User: The target is a periplasmic binding protein from Streptomyces: MKTAYRKQIETTTWAPLSGGPSGKFFLGTPLVTGARDVGLRIGAGLPEKEAGFVLKSYEEMDVLKDCDALIYSVQADGKPTPTTQALLDHKLWKGVPAVKAGRAFPSRHFVMANYTFAIATVDEIEGMLKKM
The starting binder is a nanobody, numbered sequentially rather than by an antibody scheme: QVQLQESGGGLVQPGGSLRLSCTASESHIYIYEMGWYRQISGKERELVARIYWETGRTDYSDSVKGRFTITRDNTKNTVYLQMNSLKRGDTAVYYCNAIAYYNYEWSDIWGQGTQVTVSS

Structure prediction before any mutation:
């Protein structure tokens, strides 16, 4: 990570997420590992012990209101899965401050092996920081 | 496609016990939670118990606390429901449920249901 982004990393709060089933979404998807590896501050009240996997209903989306930026999972071709697309299309999502500010960024999943989840790369996170 | 294989239902007298089991069919699956719901005739499906896979934390409905125990075997992708001190009001179809990540997507997966009948 370039040192030019160190101040920005230390002063912004991020939430990784993905769509979940049945009108719900996950906070702290596999993307949290990559975000933490580069030093991003993780918000939205994520507990350390349920390791960034918290299932929320769409009605609980207010937990995102104080995040400066969001990261959401997309497939290798850049397209969201159906559950994530349902989240992105929802009225409450469109009202989230970071979303309205243009600070909701896609990150691609990789193939999972032995329960290893996809991790946002340093290059992806640098690209997001440039757009802030 | 992930399928849930349920077993352990049947007929039991009041005060008796049954143990339900449910196994997810896929080995390359990440389970967030598994649990049991039931549908009492004429009512909506309701939560009975759930277990969060990573932590082992459990939730129980008030109607079964102290009588039912949910446990898991991570090595077999299997959840168990030990049902003790059964009452006639526990008569229902019991459905296994899993929220799991498989094939790049989160899914809400349901078993076919198993009948539990508490009758003398």
């Amino acid at each position: 990570m370039k040192t030019a982004y160190r101040k920005q990393i230390e002063t912004t709060t991020w939430a990784p997420l993905s769509g979940g089933p049945s009108g719900k979404f996950f906070l702290g998807t596999p993307l949290v590992t990559g975000a933490r590896d580069v030093g991003l501050r993780i918000g939205a009240g994520l507990p350390e012990k349920e390791a960034g996997f918290v299932l929320k209903s769409y009605e609980e989306m207010d937990v995102l209101k104080d995040c400066d930026a969001l990261i959401y999972s997309v497939q290798a071709d850049g397209k969201p899965t159906p559950t994530t697309q349902a989240l992105l299309d929802h009225k409450l999502w469109k009202g989230v401050p970071a979303v309205k500010a243009g600070r909701a960024f896609p990150s691609r999943h990789f193939v999972m092996a032995n329960y290893t989840f996809a991790i946002a790369t340093v290059d992806e996170i640098e690209g997001m920081l440039k757009k802030m | 496609q992930v399928q849930l294989q349920e077993s352990g239902g049947g007929l039991v007298q009041p005060g008796g016990s049954l143990r339900l089991s449910c196994t997810a069919s896929e080995s390359h699956i990440y389970i967030y939670e598994m649990g049991w719901y039931r549908q009492i005739s004429g009512k909506e499906r309701e939560l009975v118990a759930r277990i969060y896979w990573e932590t082992g934390r459990t939730d129980y409905s008030d109607s079964v606390k102290g009588r039912f125990t949910i446990t898991r075997d991570n090595t077999k992708n299997t959840v168990y429901l030990q049902m003790n001190s059964l009452k006639r009001g526990d008569t229902a179809v019991y459905y296994c449920n899993a929220i799991a990540y498989y094939n790049y997507e989160w899914s809400d997966i349901w078993g076919q249901g198993t009948q539990v009948t508490v009758s003398s």
Where do they meet?

Expert: The site includes target strand residues P21, F26, F53 and L55, a loop and helix at T81 to T83, and a loop from M112 to Y115. The nanobody starts out touching it through CDR1 and CDR3. All structures and binding effects here come from computation, not measurement.

User: What does Y101L do in the binder's CDR3?

Expert: Y101 rests against target M112. With leucine, computed binding is essentially unchanged, so the starting design remains the baseline. L101 only grazes M112, and binder D108 loses its hydrogen bond to target S22. The aromatic ring appears dispensable.

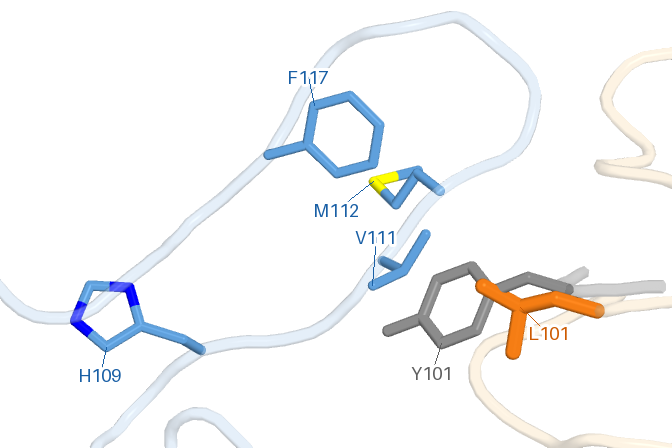
Y101L, with the old side chain gray, the new one orange, and target H109, V111, M112 and F117 blue. Throughout, dashed lines are the polar contacts of just the one model drawn; some don't hold up in repeat predictions, and the text doesn't count them.

User: And W106Y, further along that loop?

Expert: W106 packs against target P21, F26 and F53. Computed binding goes down sharply, and the variant has no reliable pose. Tyrosine may be too small and polar to replace tryptophan on this hydrophobic patch.

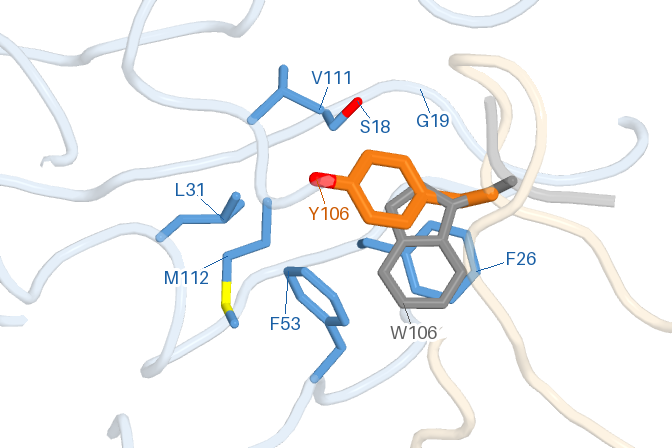
W106Y beside target residues including F26, F53 and M112.

User: What about Y104E+W106F?

Expert: Binder Y104 only brushes target T81, while W106 lies on the patch just described. Computed binding goes far down, leaving no dependable pose to inspect. Losing tryptophan is a plausible cause, but the added charge could also matter.

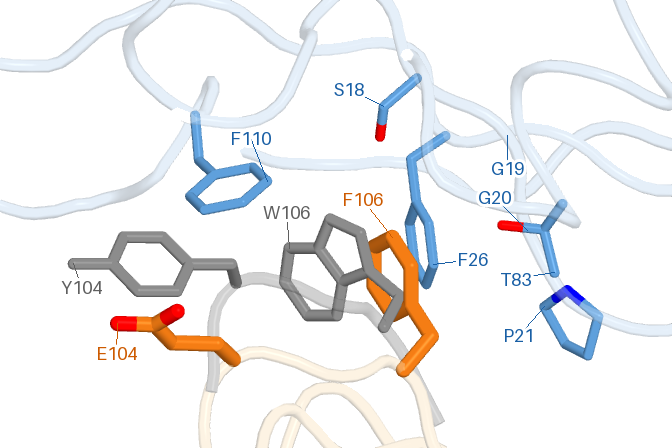
Y104E+W106F near target residues including P21, F26 and T83.

User: How does S107W fare?

Expert: S107, in CDR3, makes marginal contact with target P21. Computed binding goes up, and this variant becomes the baseline. W107 hardly touches P21 either, so the contacts don't explain the gain.

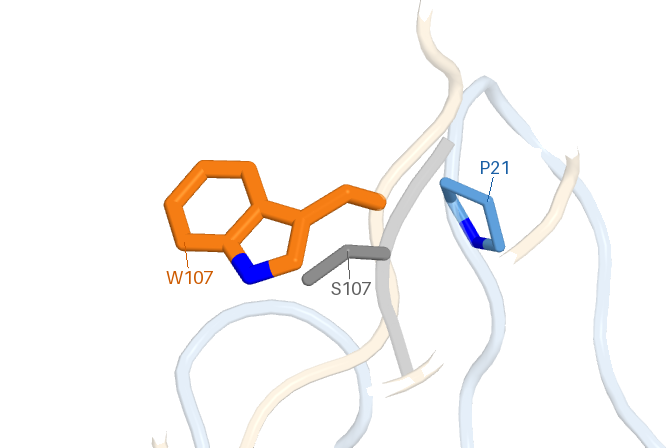
S107W with target P21.

User: What happens with I99L+W107S?

Expert: In CDR3, I99 sits against target P21 and L55, and W107 skims P21. The pair sends computed binding steeply down. L99 contacts P21 and F26, and S107 has no lasting contact. Elsewhere, binder Y32 loses target F53 and W106 loses P21, while new contacts form with target S18, A51 and T81. Undoing S107W probably contributes, though this variant cannot apportion the loss.

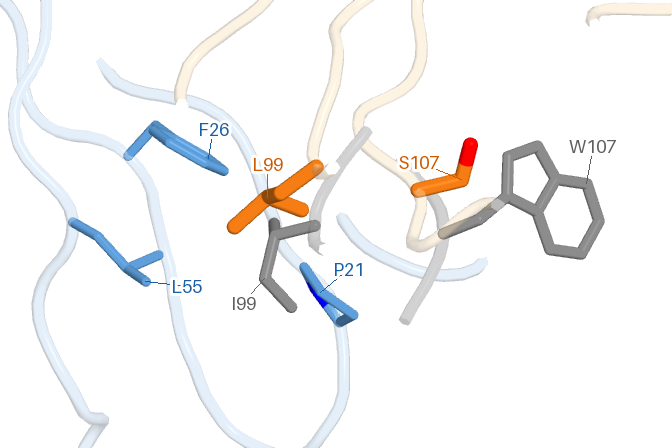
I99L+W107S with target P21, F26 and L55.

User: And Y32K, in CDR1?

Expert: In this baseline, Y32 lies across target F26, F53, V54 and L55, hydrogen bonding to the backbones of F53 and L55. Computed binding goes down a long way. The nanobody adopts a different pose, with K32 against target A51 and G52. A flexible, charged chain probably suits the nonpolar surface less than a flat ring does.

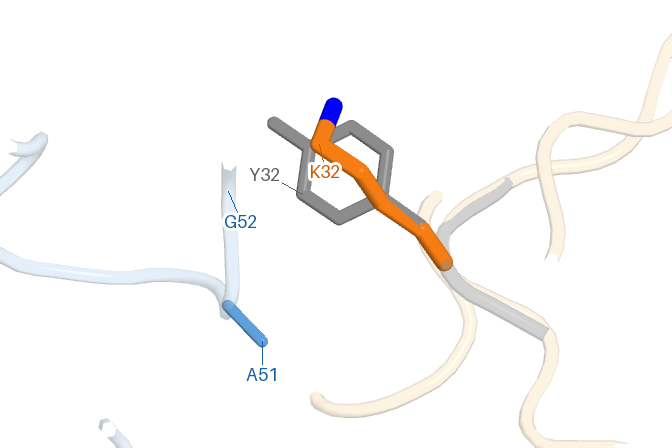
Y32K near target A51 and G52, with the old binder laid onto the new pose.

User: What does Y101K+E105D do?

Expert: Binder Y101 now touches target Y115. E105, also in CDR3, packs against target T83 and hydrogen bonds to its side chain and backbone. Computed binding goes up, and both substitutions join S107W in the baseline.

K101 has no stable partner. D105 keeps the T83 interactions and adds packing and a hydrogen bond to T81, while binder R57 gains a salt bridge to target E50. The shorter acid may fit the two threonines better, but neither substitution can take the credit alone.

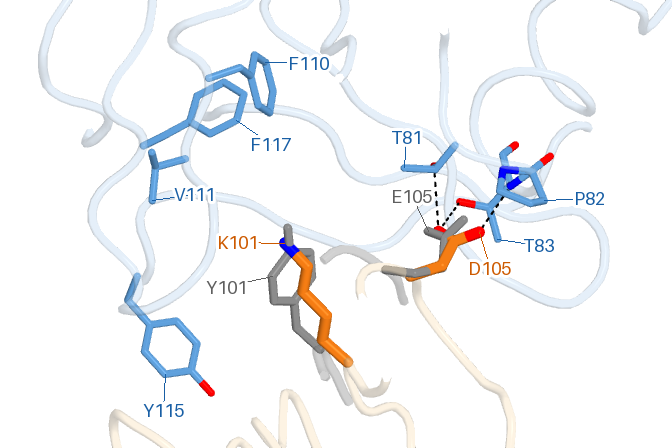
Y101K+E105D with target residues including T81, T83 and Y115.

User: How about W53F, in CDR2?

Expert: Binder W53 has no persistent target contact. Computed binding holds about level, and the baseline keeps tryptophan. The new phenylalanine grazes target Y115, and binder T55 picks up target A51. This position seems peripheral enough to accept either ring.

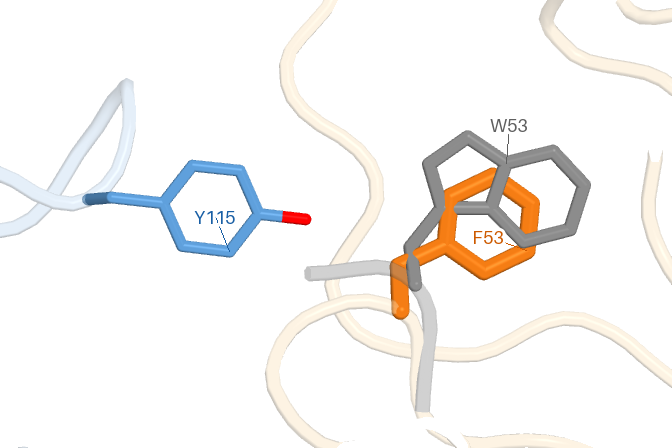
W53F with target Y115.

User: What comes of Y32T?

Expert: Binder Y32 currently covers target F26, F53 and L55 and hydrogen bonds to the L55 backbone. With threonine, computed binding goes down heavily. T32 makes no sustained contact, probably because it is too short to reach, despite having a hydroxyl.

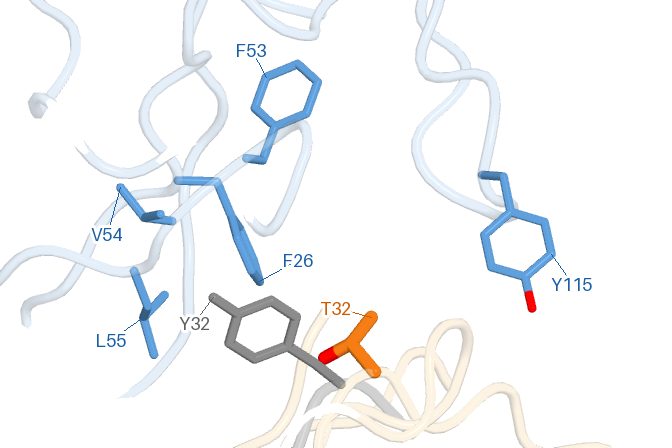
Y32T facing target F26, F53, V54, L55 and Y115.

User: And Y32H?

Expert: This replaces the same tyrosine, with its hydrophobic packing and backbone bond. Computed binding goes down, though less than with threonine. H32 retains only target F26, suggesting that a smaller ring does part of tyrosine's job.

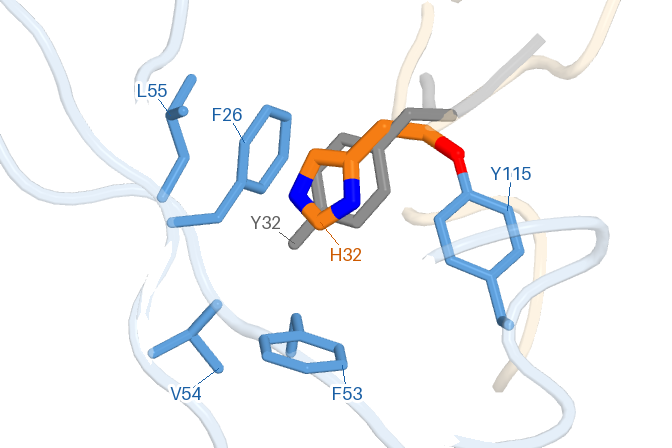
Y32H alongside target F26, F53, V54, L55 and Y115.

User: What is the effect of E54D+I99R?

Expert: E54, in CDR2, leans on target Y115, and I99 on target P21 and L55. Computed binding goes down sharply, and no trustworthy pose emerges. A bulky, charged arginine in that nonpolar spot is a likely problem, although its effect is not separated from that of E54D.

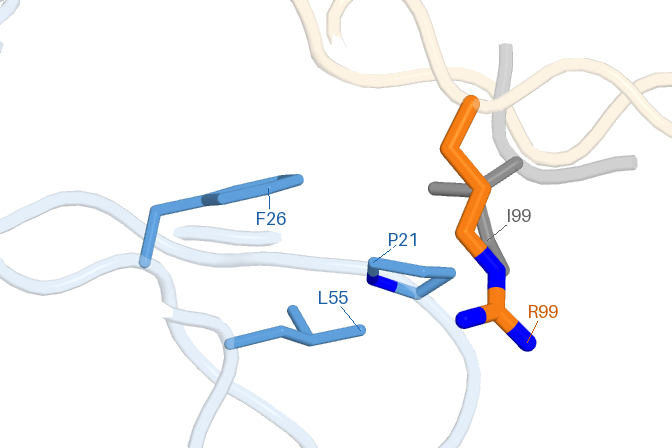
The I99R substitution with target P21, F26 and L55.

User: What about D105E+W107S?

Expert: Binder D105 engages target T81 and T83, while W107 just brushes P21. Restoring both starting residues takes computed binding far down. E105 holds only T83, S107 still brushes P21, and the salt bridge from binder R57 to target E50 disappears. The lost polar contacts may matter, but so may position 107, given the earlier S107W result.

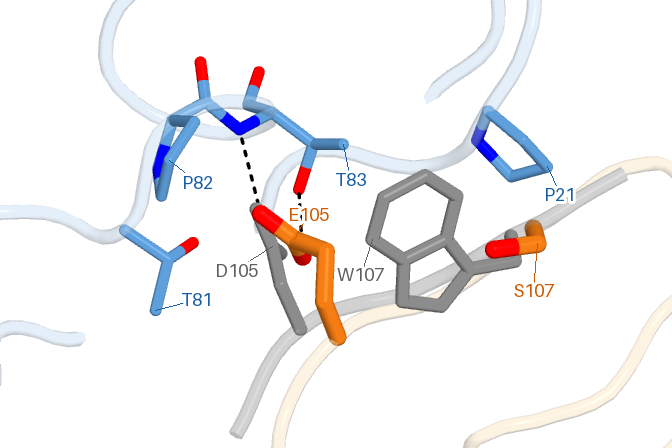
D105E+W107S with target P21, T81, P82 and T83.

User: How does I99D do?

Expert: Binder I99 spans target P21 and L55. Computed binding goes down by a wide margin. D99 keeps P21 but not L55. Binder W106 gains contact with target G20, and D108 stops packing against target S22. Placing a carboxylate among nonpolar groups probably costs it favorable contact with water.

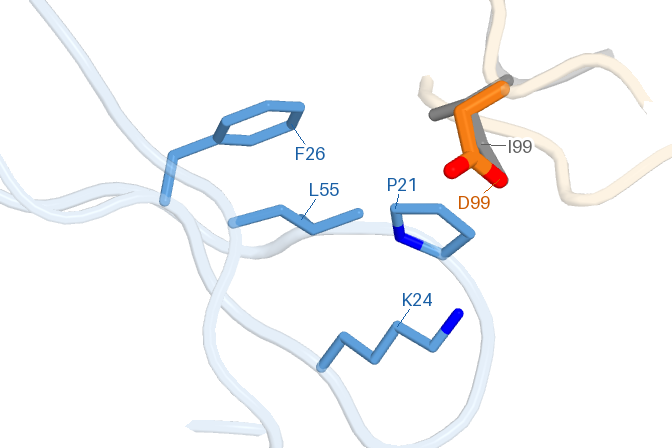
I99D near target P21, K24, F26 and L55.

User: And W106V?

Expert: In this baseline, W106 rests on target P21 and F26. Valine brings computed binding steeply down, with no well-defined pose. Taken with the tyrosine and phenylalanine variants, this suggests that tryptophan's broad ring system matters beyond simple hydrophobicity.

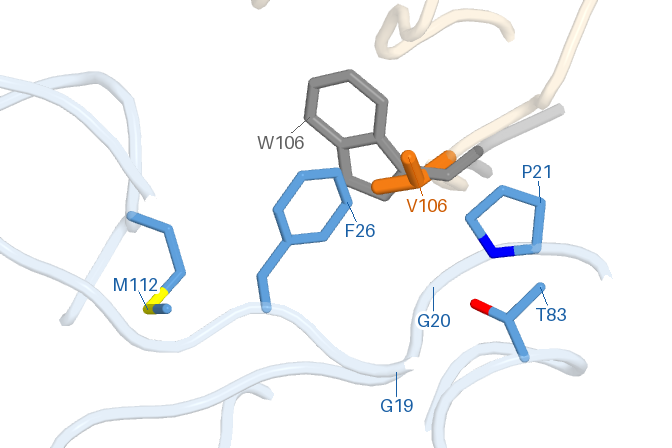
W106V with target residues including G20, P21 and F26.

User: What does I99L do by itself?

Expert: The binder's isoleucine contacts target P21 and L55. Computed binding goes down. Leucine touches the same two residues, so the contacts offer no explanation. Isoleucine's branching close to the backbone may fit the space or support the loop better.

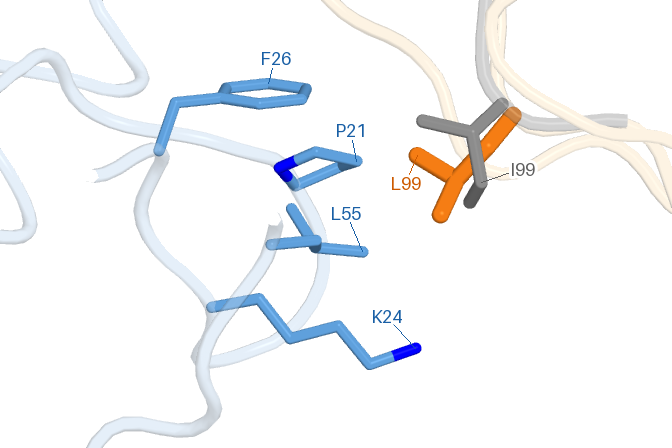
I99L beside target P21, K24, F26 and L55.

User: What about Y32K on the present baseline?

Expert: Y32 has its ring on target F26, F53 and L55, plus its bond to the L55 backbone. Again computed binding goes far down. K32 touches F26 and hydrogen bonds to the F53 backbone, while binder I99 loses L55. A backbone bond apparently cannot make up for the ring's packing.

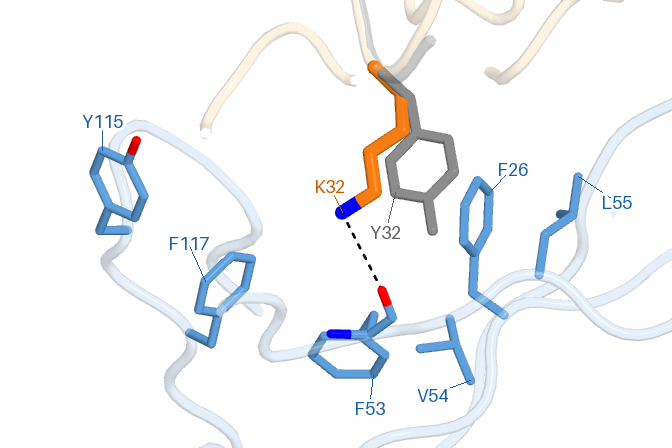
Y32K with target residues including F26, F53 and L55.

User: Which design comes out best, and what does this target want?

Expert: The best carries Y101K+E105D+S107W: QVQLQESGGGLVQPGGSLRLSCTASESHIYIYEMGWYRQISGKERELVARIYWETGRTDYSDSVKGRFTITRDNTKNTVYLQMNSLKRGDTAVYYCNAIAKYNYDWWDIWGQGTQVTVSS
Its computed binding is far above that of the start, and its predicted interface is moderately confident.

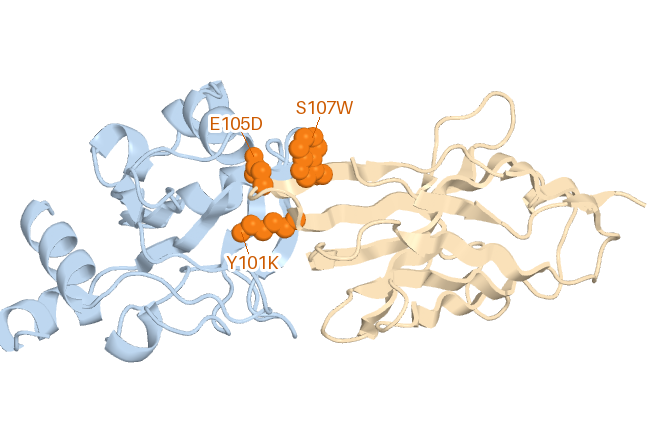
The whole final complex, with the target pale blue, the binder pale orange, and the Y101K+E105D+S107W side chains as orange spheres.

The predictions favor three binder residues on the hydrophobic surface of target P21, F26, F53 and L55: tyrosine at 32 for its ring and backbone hydrogen bond, isoleucine at 99, and tryptophan at 106. Around them, binder D105 hydrogen bonds to target T81 and T83, D108 bonds to S22, and R57 pairs with E50, while binder Y30 and E54 pack against target Y115.

Tryptophan is also favored at binder position 107, despite little direct contact, and D105 is favored together with K101. Positions 53 and 101 appear more tolerant. The predictions argue against smaller side chains at 32 or 106, charge at 32 or 99, and even the conservative change to leucine at 99.